User: What is the target?

Expert: It is RaiA, a ribosome-associated translation inhibitor from Flavobacteriaceae, or possibly one domain of it.

User: These are the starting sequences.

Target: MEAIFEFVQLDKSENLESFTQKKLNKLENKYNWIVRANVFFKRDENQKPDGYICEIKLSVPGPEIFAQSNENSFEAAIAQTVSDLERQCSKRKAKMTSH

Binder, an 89-residue minibinder: SEPSLKERLKKLLEELIRRYRSTRHKIAFIQRFIIETAIEIRETSDPEERKKDEEEMEDLLEQRRYLKRYLKSLAEKISVVKVLLKAMD

Predicted complex (target, then binder):
């Protein structure tokens, strides 16, 4: 799926994009009705050692699927956010496959 | 052994075709939701429910427009890669 990345007041990281893209591609393999993802990274230094924030919006038929995580690394935030998205996609799947 | 340029272009072509087919399936899937939502708009008598259905319709139409643009972009890339591969024969 196409993923659009935004790094808020952060340098772009090809490693974070690749890591996230791989997880989103695996998610799309299970839920082939996902249209697009918007991925948002930011750092809240007031929350150290946490404050590594990943936010992902999935464009899907019906209400948008959204998850956000605040962890002690971007990789941890990405992993948690994608896990939350999969849980929501699993719940939405019955509606998608019934019609 | 590293894959040749020709081998890399063949793999890219396969991936582009897979994405093209997947995108066509997503468009067909969205079209079913558009039809169902249009029926709901016609049949509902509650103004608040109709407003929600109309907002959902706008989102579905935008998703379809996006997917159609993406499909055209994929078709253009496929055409270019096919020309490049044929020139290498």
């Amino acid at each position: 799926m196409e993923a659009i990345f935004e790094f808020v007041q952060l340098d772009k990281s090809e490693n974070l994009e690749s890591f996230t893209q791989k997880k989103l591609n695996k998610l799309e393999n299970k839920y082939n009705w996902i249209v697009r993802a918007n991925v948002f990274f930011k750092r809240d230094e007031n929350q150290k050692p946490d404050g590594y924030i990943c936010e992902i919006k999935l464009s899907v038929p019906g209400p948008e699927i959204f998850a956000q995580s605040n962890e002690n690394s971007f990789e941890a935030a990405i992993a948690q956010t994608v896990s939350d998205l999969e849980r929501q996609c699993s719940k939405r799947k019955a509606k998608m496959t019934s019609h | 052994s590293e894959p040749s340029l020709k081998e890399r272009l063949k793999k890219l072509l396969e991936e582009l075709i897979r994405r093209y087919r997947s995108t066509r399936h997503k468009i067909a899937f969205i079209q079913r939701f558009i039809i169902e939502t249009a029926i709901e708009i016609r049949e509902t008598s509650d103004p608040e429910e109709r407003k929600k259905d109309e907002e959902e319709m706008e989102d579905l139409l935008e998703q379809r427009r996006y997917l159609k643009r993406y499909l055209k972009s994929l078709a253009e890339k496929i055409s270019v890669v096919k020309v490049l591969l044929k020139a290498m024969d």

Where is the site?

Expert: It spans the target's N-terminus, strand residues V35, R36 and S59, the V60–P61–G62 loop, and helical E28 and M96. The binder's first helix presents K26, F29, I30 and F33; its second presents L60, Q63, Y66 and L67. Every structure and outcome here is computed, and nothing is measured.

User: The first candidate has R19F, I30F and I34M. Of these binder residues, only I30 touches the target, at P61. What happens to binding?

Expert: It is predicted to weaken greatly. F19 reaches target M1, F30 meets target V35 and P61, and M34 stays clear. Binder F29 and L60 lose the proline and Q63 loses its bond to target S59, so the larger ring may crowd out its neighbours.

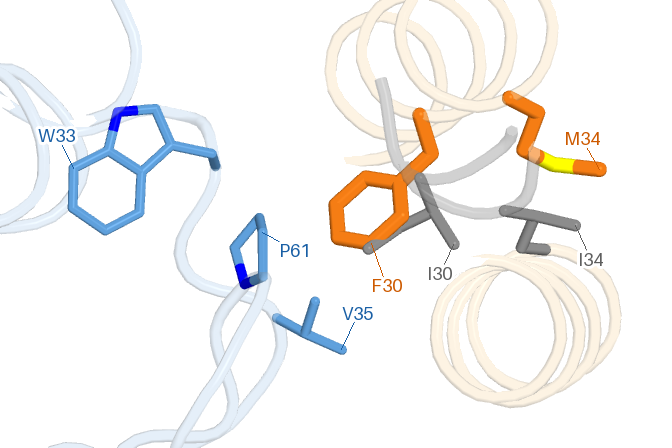
I30F and I34M near target W33, V35 and P61, with old side chains gray, new ones orange and target residues blue. These views use one predicted model apiece and draw its polar contacts as dashes; some don't hold up in repeat predictions, and the text doesn't count them.

User: Are R19F, F29L and Q63L likely to hurt? R19 is free, F29 rests on target W33, P61 and M96, and Q63 touches target V35 and hydrogen-bonds to S59 and the V60 backbone.

Expert: Yes, they likely do. F19 finds no partner, L29 keeps only target W33, and L63 only target V35. Binder H25 gains a bond to target N32, apparently too little compensation.

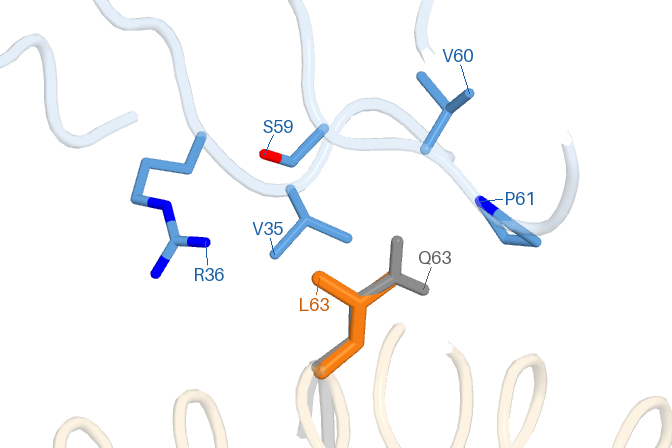
Q63L beside target V35, S59 and V60.

User: R32H, Q63T and D89Q replace that bonding glutamine, an arginine grazing target H99 and a free aspartate. My colleague expects poorer binding. Is that so?

Expert: Yes, much poorer in the prediction, with no reliable placement on the target. Short, branched threonine may not reach the glutamine's partners, though the substitutions cannot be separated.

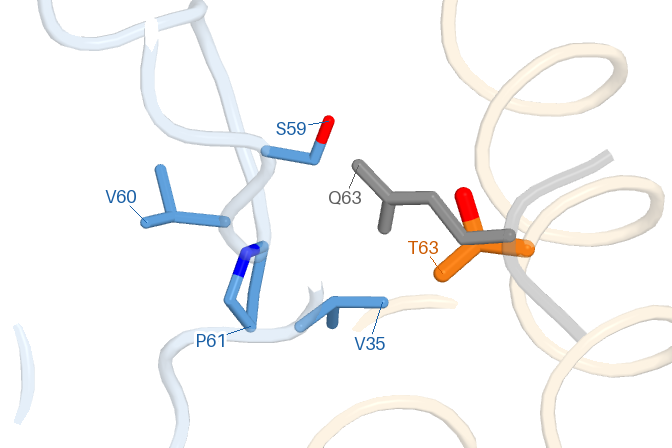
Q63T beside target V35, S59 and V60.

User: D59H, Q63L and S73R change Q63 again, plus two second-helix residues without contacts. Would this candidate beat the starting design?

Expert: Most likely, by a wide margin, and it becomes the best design so far. H59 hydrogen-bonds to the backbone of target V60 and G62, L63 lies against target V35 and V60, and R73 forms a salt bridge with target E2. Binder E56 also bonds to target G62, and Y70 meets target E2. Histidine plausibly takes over the loop bonding, letting leucine supply a nonpolar surface.

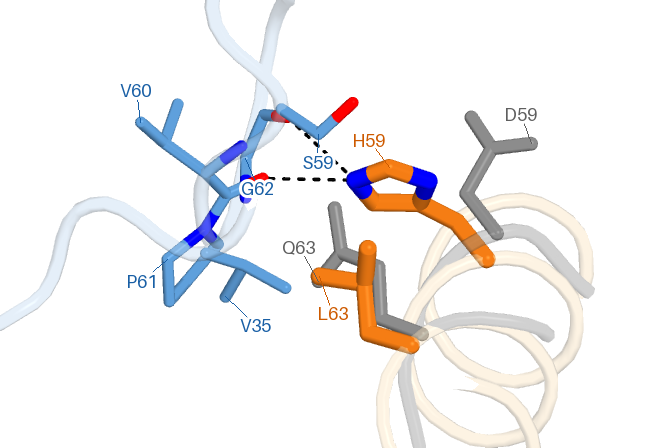
Q63L and D59H near target V35, V60 and G62.

User: What do F33M, L60V and L63V do to binding? F33 covers target P61 and M96, L60 touches target P61, and L63 touches target V35 and V60.

Expert: The prediction is a steep decline. M33 keeps only target P61, V63 only target V35, and binder V60 loses contact. Smaller side chains probably leave this hydrophobic patch underfilled.

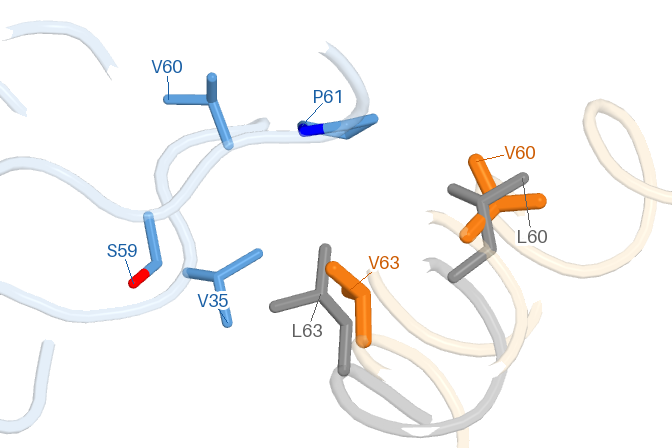
L63V and L60V near target V35, V60 and P61.

User: Would K11E, R19F and K72P hurt? Neither lysine contacts the target, but R19 now pairs with target E28.

Expert: Yes, weaker binding is expected. F19 trades the salt bridge for contact with target M1, while E11 and P72 touch nothing on the target. Proline may also disturb the second helix, since it lacks a backbone hydrogen-bond donor.

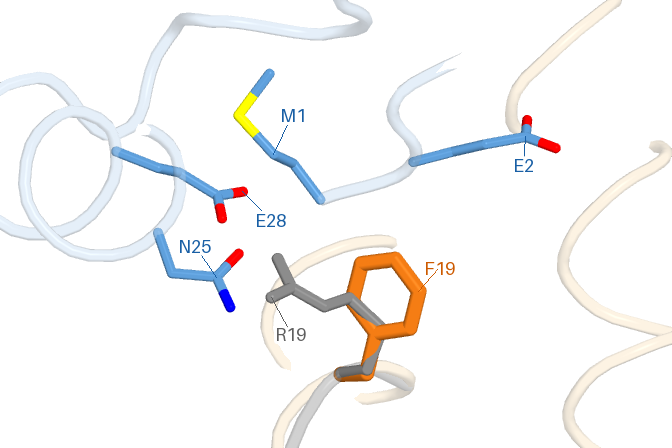
R19F near target M1 and E28.

User: My colleague thinks E36Q, L63K and Y66E weaken binding. E36 skims target H99, L63 covers target V35 and V60, and Y66 bonds to target E2 while lying against V35 and R36. Do you agree?

Expert: Yes, a large loss is predicted, and the complex has no dependable arrangement. Putting two charges against a valine-rich patch, one also near target E2, is probably costly.

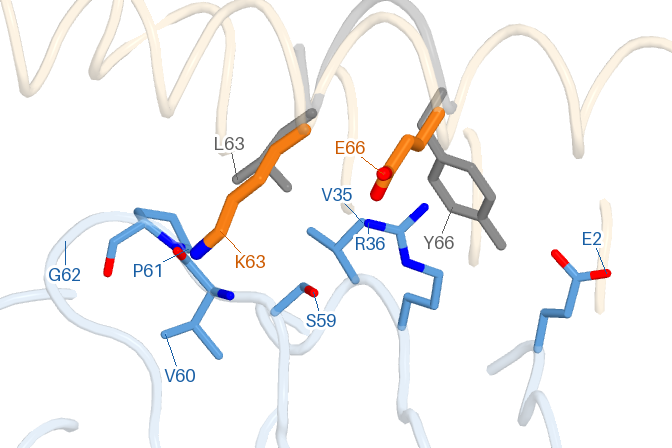
L63K and Y66E, laid onto the earlier design's pose, near target E2, V35 and R36.

User: Would K26A, R32Y and L63K beat the best design so far? K26 pairs with target E28 and bonds to the I34 backbone, R32 is free, and L63 meets the target valines.

Expert: Probably not; it should fall far short. No trustworthy complex emerges. Alanine cannot make K26's polar links, and lysine again seems ill-suited to the valines.

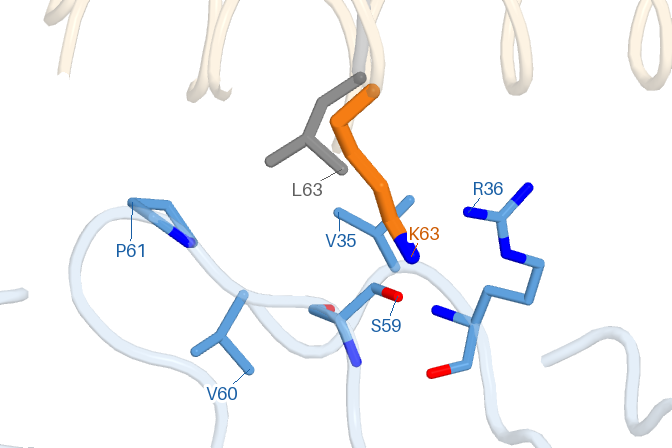
L63K, laid onto the earlier design's pose, near target V35 and V60.

User: F29 touches target W33 and M96, Y66 spans target E2, V35 and R36, and R73 pairs with target E2. How do F29W, Y66Q and R73K affect binding?

Expert: They impair it sharply in the prediction. W29 adds target P61 and K73 keeps the salt bridge, but Q66 retains only target R36. Losing tyrosine's broad ring and its hydroxyl is the likeliest cause.

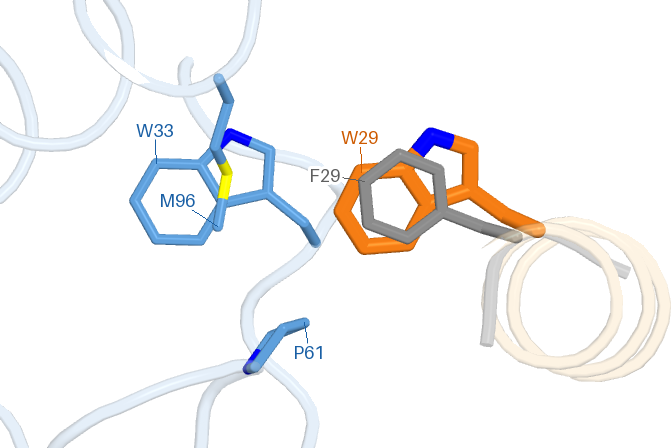
F29W near target W33, P61 and M96.

User: Are L63Y, Y70F and R73W likely to hurt? L63 meets the target valines, while Y70 and R73 engage target E2.

Expert: Yes, severely, by prediction, and the binder's position becomes uncertain. Tryptophan cannot form the salt bridge, and tyrosine may be too bulky at 63.

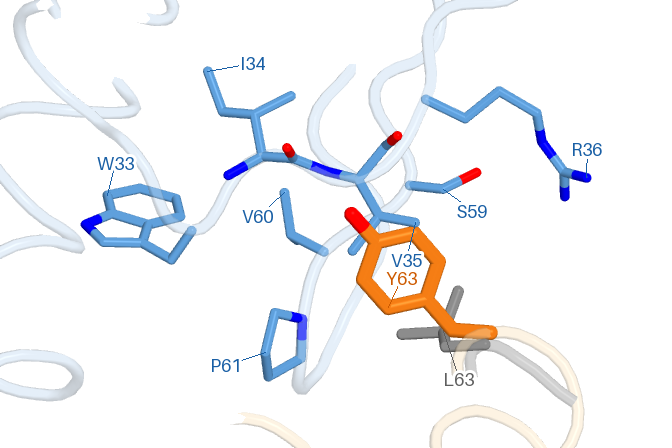
L63Y, laid onto the earlier design's pose, near target V35, S59 and V60.

User: R19E, F29P and E56H replace R19's salt bridge to target E28, F29's contacts with target W33 and M96, and E56's bond to target G62. My colleague expects poorer binding. Is that the prediction?

Expert: No, binding is predicted to strengthen, making this the best design so far. E19 rests against target M1 and hydrogen-bonds to its backbone, despite the like charge of target E28 nearby. P29 makes no lasting contact, H56 only brushes the target loop, and L63 loses target V60. The N-terminal grip may help, but the contacts do not fully explain the gain.

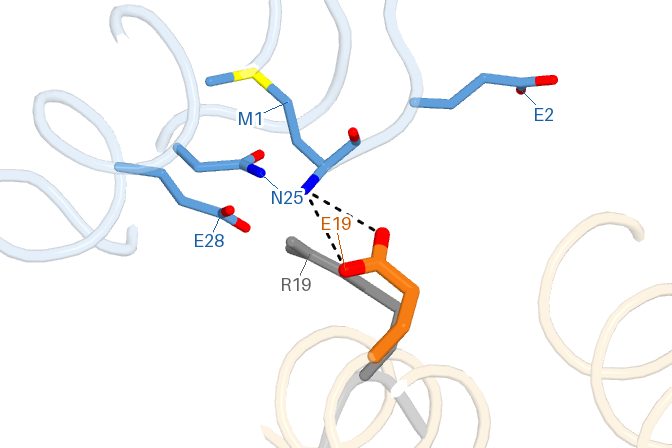
R19E near target M1 and E28.

User: Would E15M, E19F and H56E do better still? E15 is free, E19 holds target M1, and H56 brushes target P61 and G62.

Expert: Probably not; it should fall short. M15 stays free, F19 moves to target Q21, and E56 regains its bond to target G62. With the glutamate back at 56 and binding still predicted to drop, losing E19's hold on target M1 is a plausible cause.

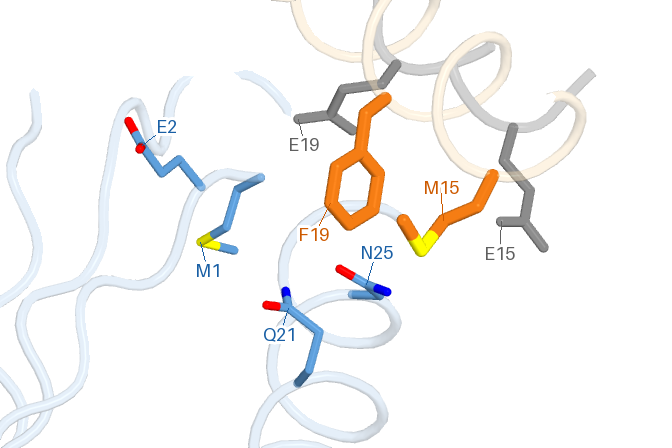
E19F and E15M near target M1 and Q21.

User: What about binding with F33Q, H56N and Y70L? F33 covers target P61 and M96, H56 skims the target loop, and Y70 leans on target E2.

Expert: It is computed to fall steeply. Q33 and N56 only graze the loop, L70 loses contact, and E19 releases target M1. Removing both rings probably loosens both ends of the site.

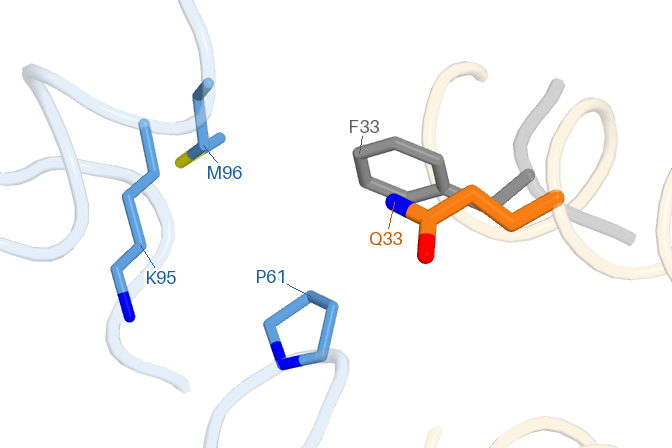
F33Q near target P61 and M96.

User: Could E19Q, T37R and H59N hurt? E19 holds target M1, T37 is free, and H59 bonds to target V60 and G62 while resting against the glycine.

Expert: Yes, a major loss is expected. Neither Q19 nor R37 engages the target. N59 keeps the backbone bonds but loses the snug fit, so glutamate's charge and histidine's ring may both matter.

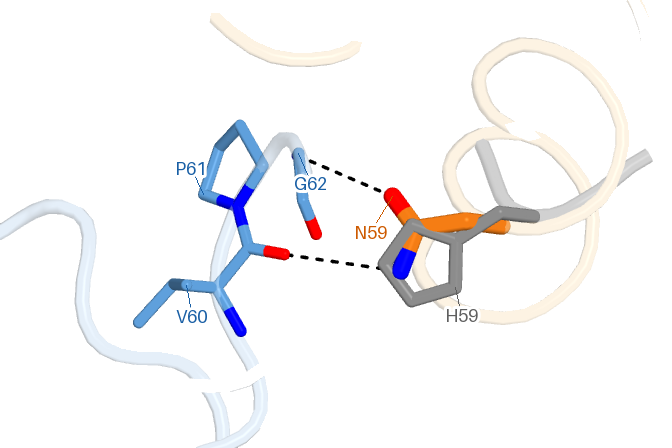
H59N beside target V60, P61 and G62.

User: My colleague suspects I30Q, L60M and Y70R weaken binding. I30 and L60 touch target P61, and Y70 touches target E2. Does that hold?

Expert: Yes, the predicted drop is large. All three replacements make only glancing contact, and E19 loses target M1. Flexible chains probably fit these surfaces less well, even when arginine offers a complementary charge.

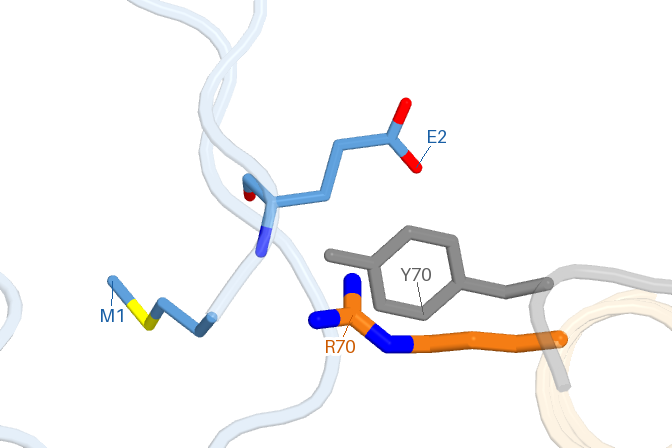
Y70R near target M1 and E2.

User: Would S22L, K26H and L60A beat the best design so far? S22 and K26 both engage target E28, K26 also bonds to target I34, and L60 touches target P61.

Expert: Probably not; it should trail badly, and no convincing binding mode appears. Leucine cannot hydrogen-bond through its side chain, histidine is shorter than lysine and mostly neutral, and alanine probably leaves a gap by the proline.

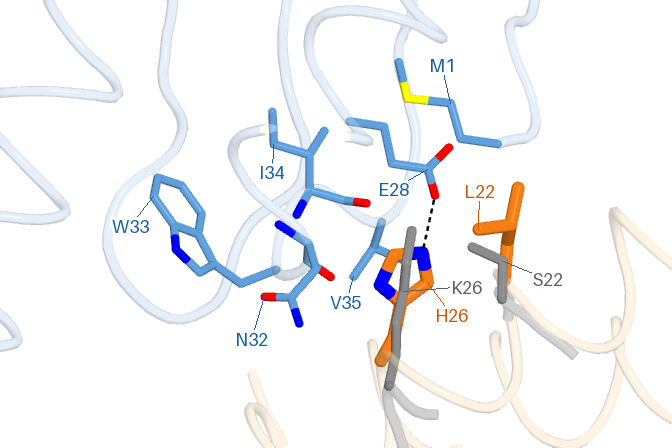
K26H and S22L near target E28 and I34.

User: R32 is free, L67 touches target V35, and Y70 touches target E2. What do R32L, L67R and Y70K do to binding?

Expert: They are predicted to impair it greatly, leaving the placement unresolved. Arginine against a valine probably buries a charge without a partner.

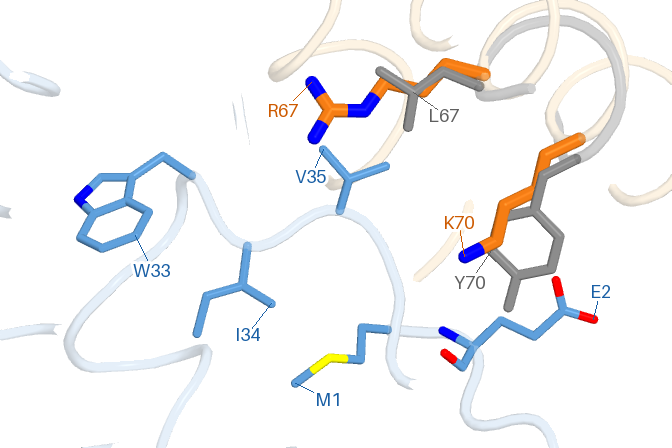
L67R and Y70K, laid onto the earlier design's pose, near target E2 and V35.

User: Are F33L, H59S and Y66Q likely to hurt? These rings meet target P61 and M96, V60 and G62, and E2, V35 and R36, respectively.

Expert: Yes, very likely, and heavily. L33 keeps only target P61, Q66 only target R36, and S59 loses the backbone bonds. Each replacement seems too small to span the same partners.

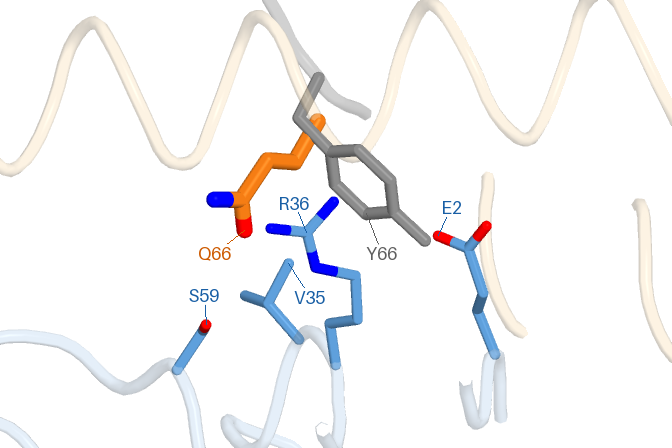
Y66Q near target E2, V35 and R36.

User: My colleague expects poorer binding from E19K, L60Y and R73E, where the current residues engage target M1, P61 and E2, respectively. Do you?

Expert: Yes, far poorer in the prediction, with no credible docked arrangement. E73 would probably repel target E2, lysine cannot accept a backbone hydrogen bond, and tyrosine may crowd the proline.

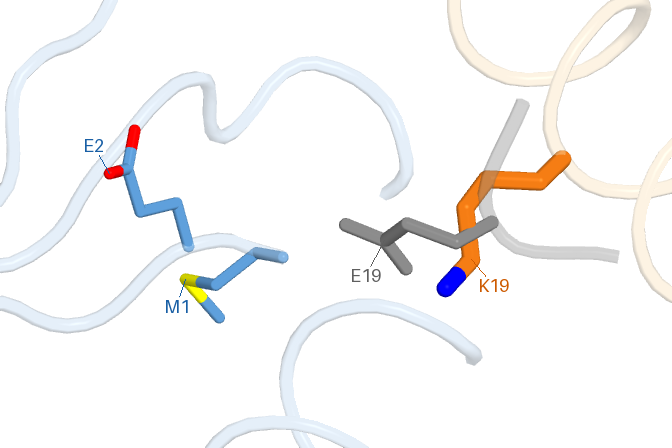
E19K near target M1 and E2.

User: Which design is best overall?

Expert: The one carrying D59H, Q63L and S73R, followed by R19E, F29P and E56H. Its modelled interface is confident, and it is predicted to bind far better than the start.

Final binder: SEPSLKERLKKLLEELIREYRSTRHKIAPIQRFIIETAIEIRETSDPEERKKDEEHMEHLLELRRYLKRYLKRLAEKISVVKVLLKAMD

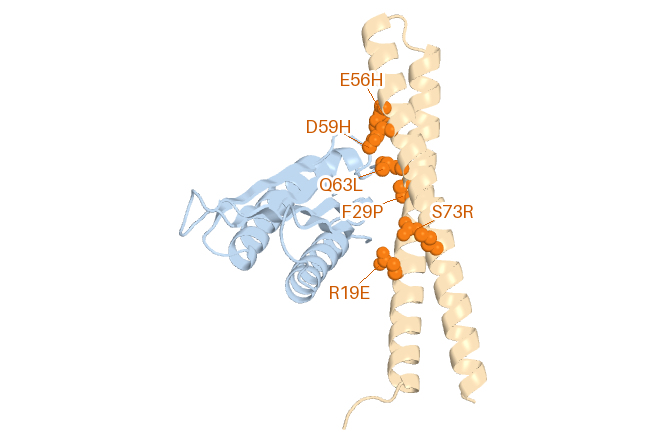
The whole complex, with the target pale blue, the binder pale orange and side chains differing from the start as orange spheres.

User: What does this target want from a binder?

Expert: The predictions favor a hydrophobic centre: binder I30, F33 and L60 around target P61, with F33 reaching M96, and binder L63, Y66 and L67 over target V35. Polar anchors surround it. Binder H59 bonds to the target loop's backbone, S22 and K26 engage target E28, and E19 holds target M1. Binder Y66, Y70 and R73 gather around target E2, offering a hydroxyl, a ring and a positive charge. F29's contacts appear dispensable.

The predictions disfavor charges at 63 or 67, shrinking or enlarging the central side chains, losing the rings at 33, 59, 66 or 70, phenylalanine at 19 and an acid at 73. Because the substitutions come in groups, each single-position preference remains an inference.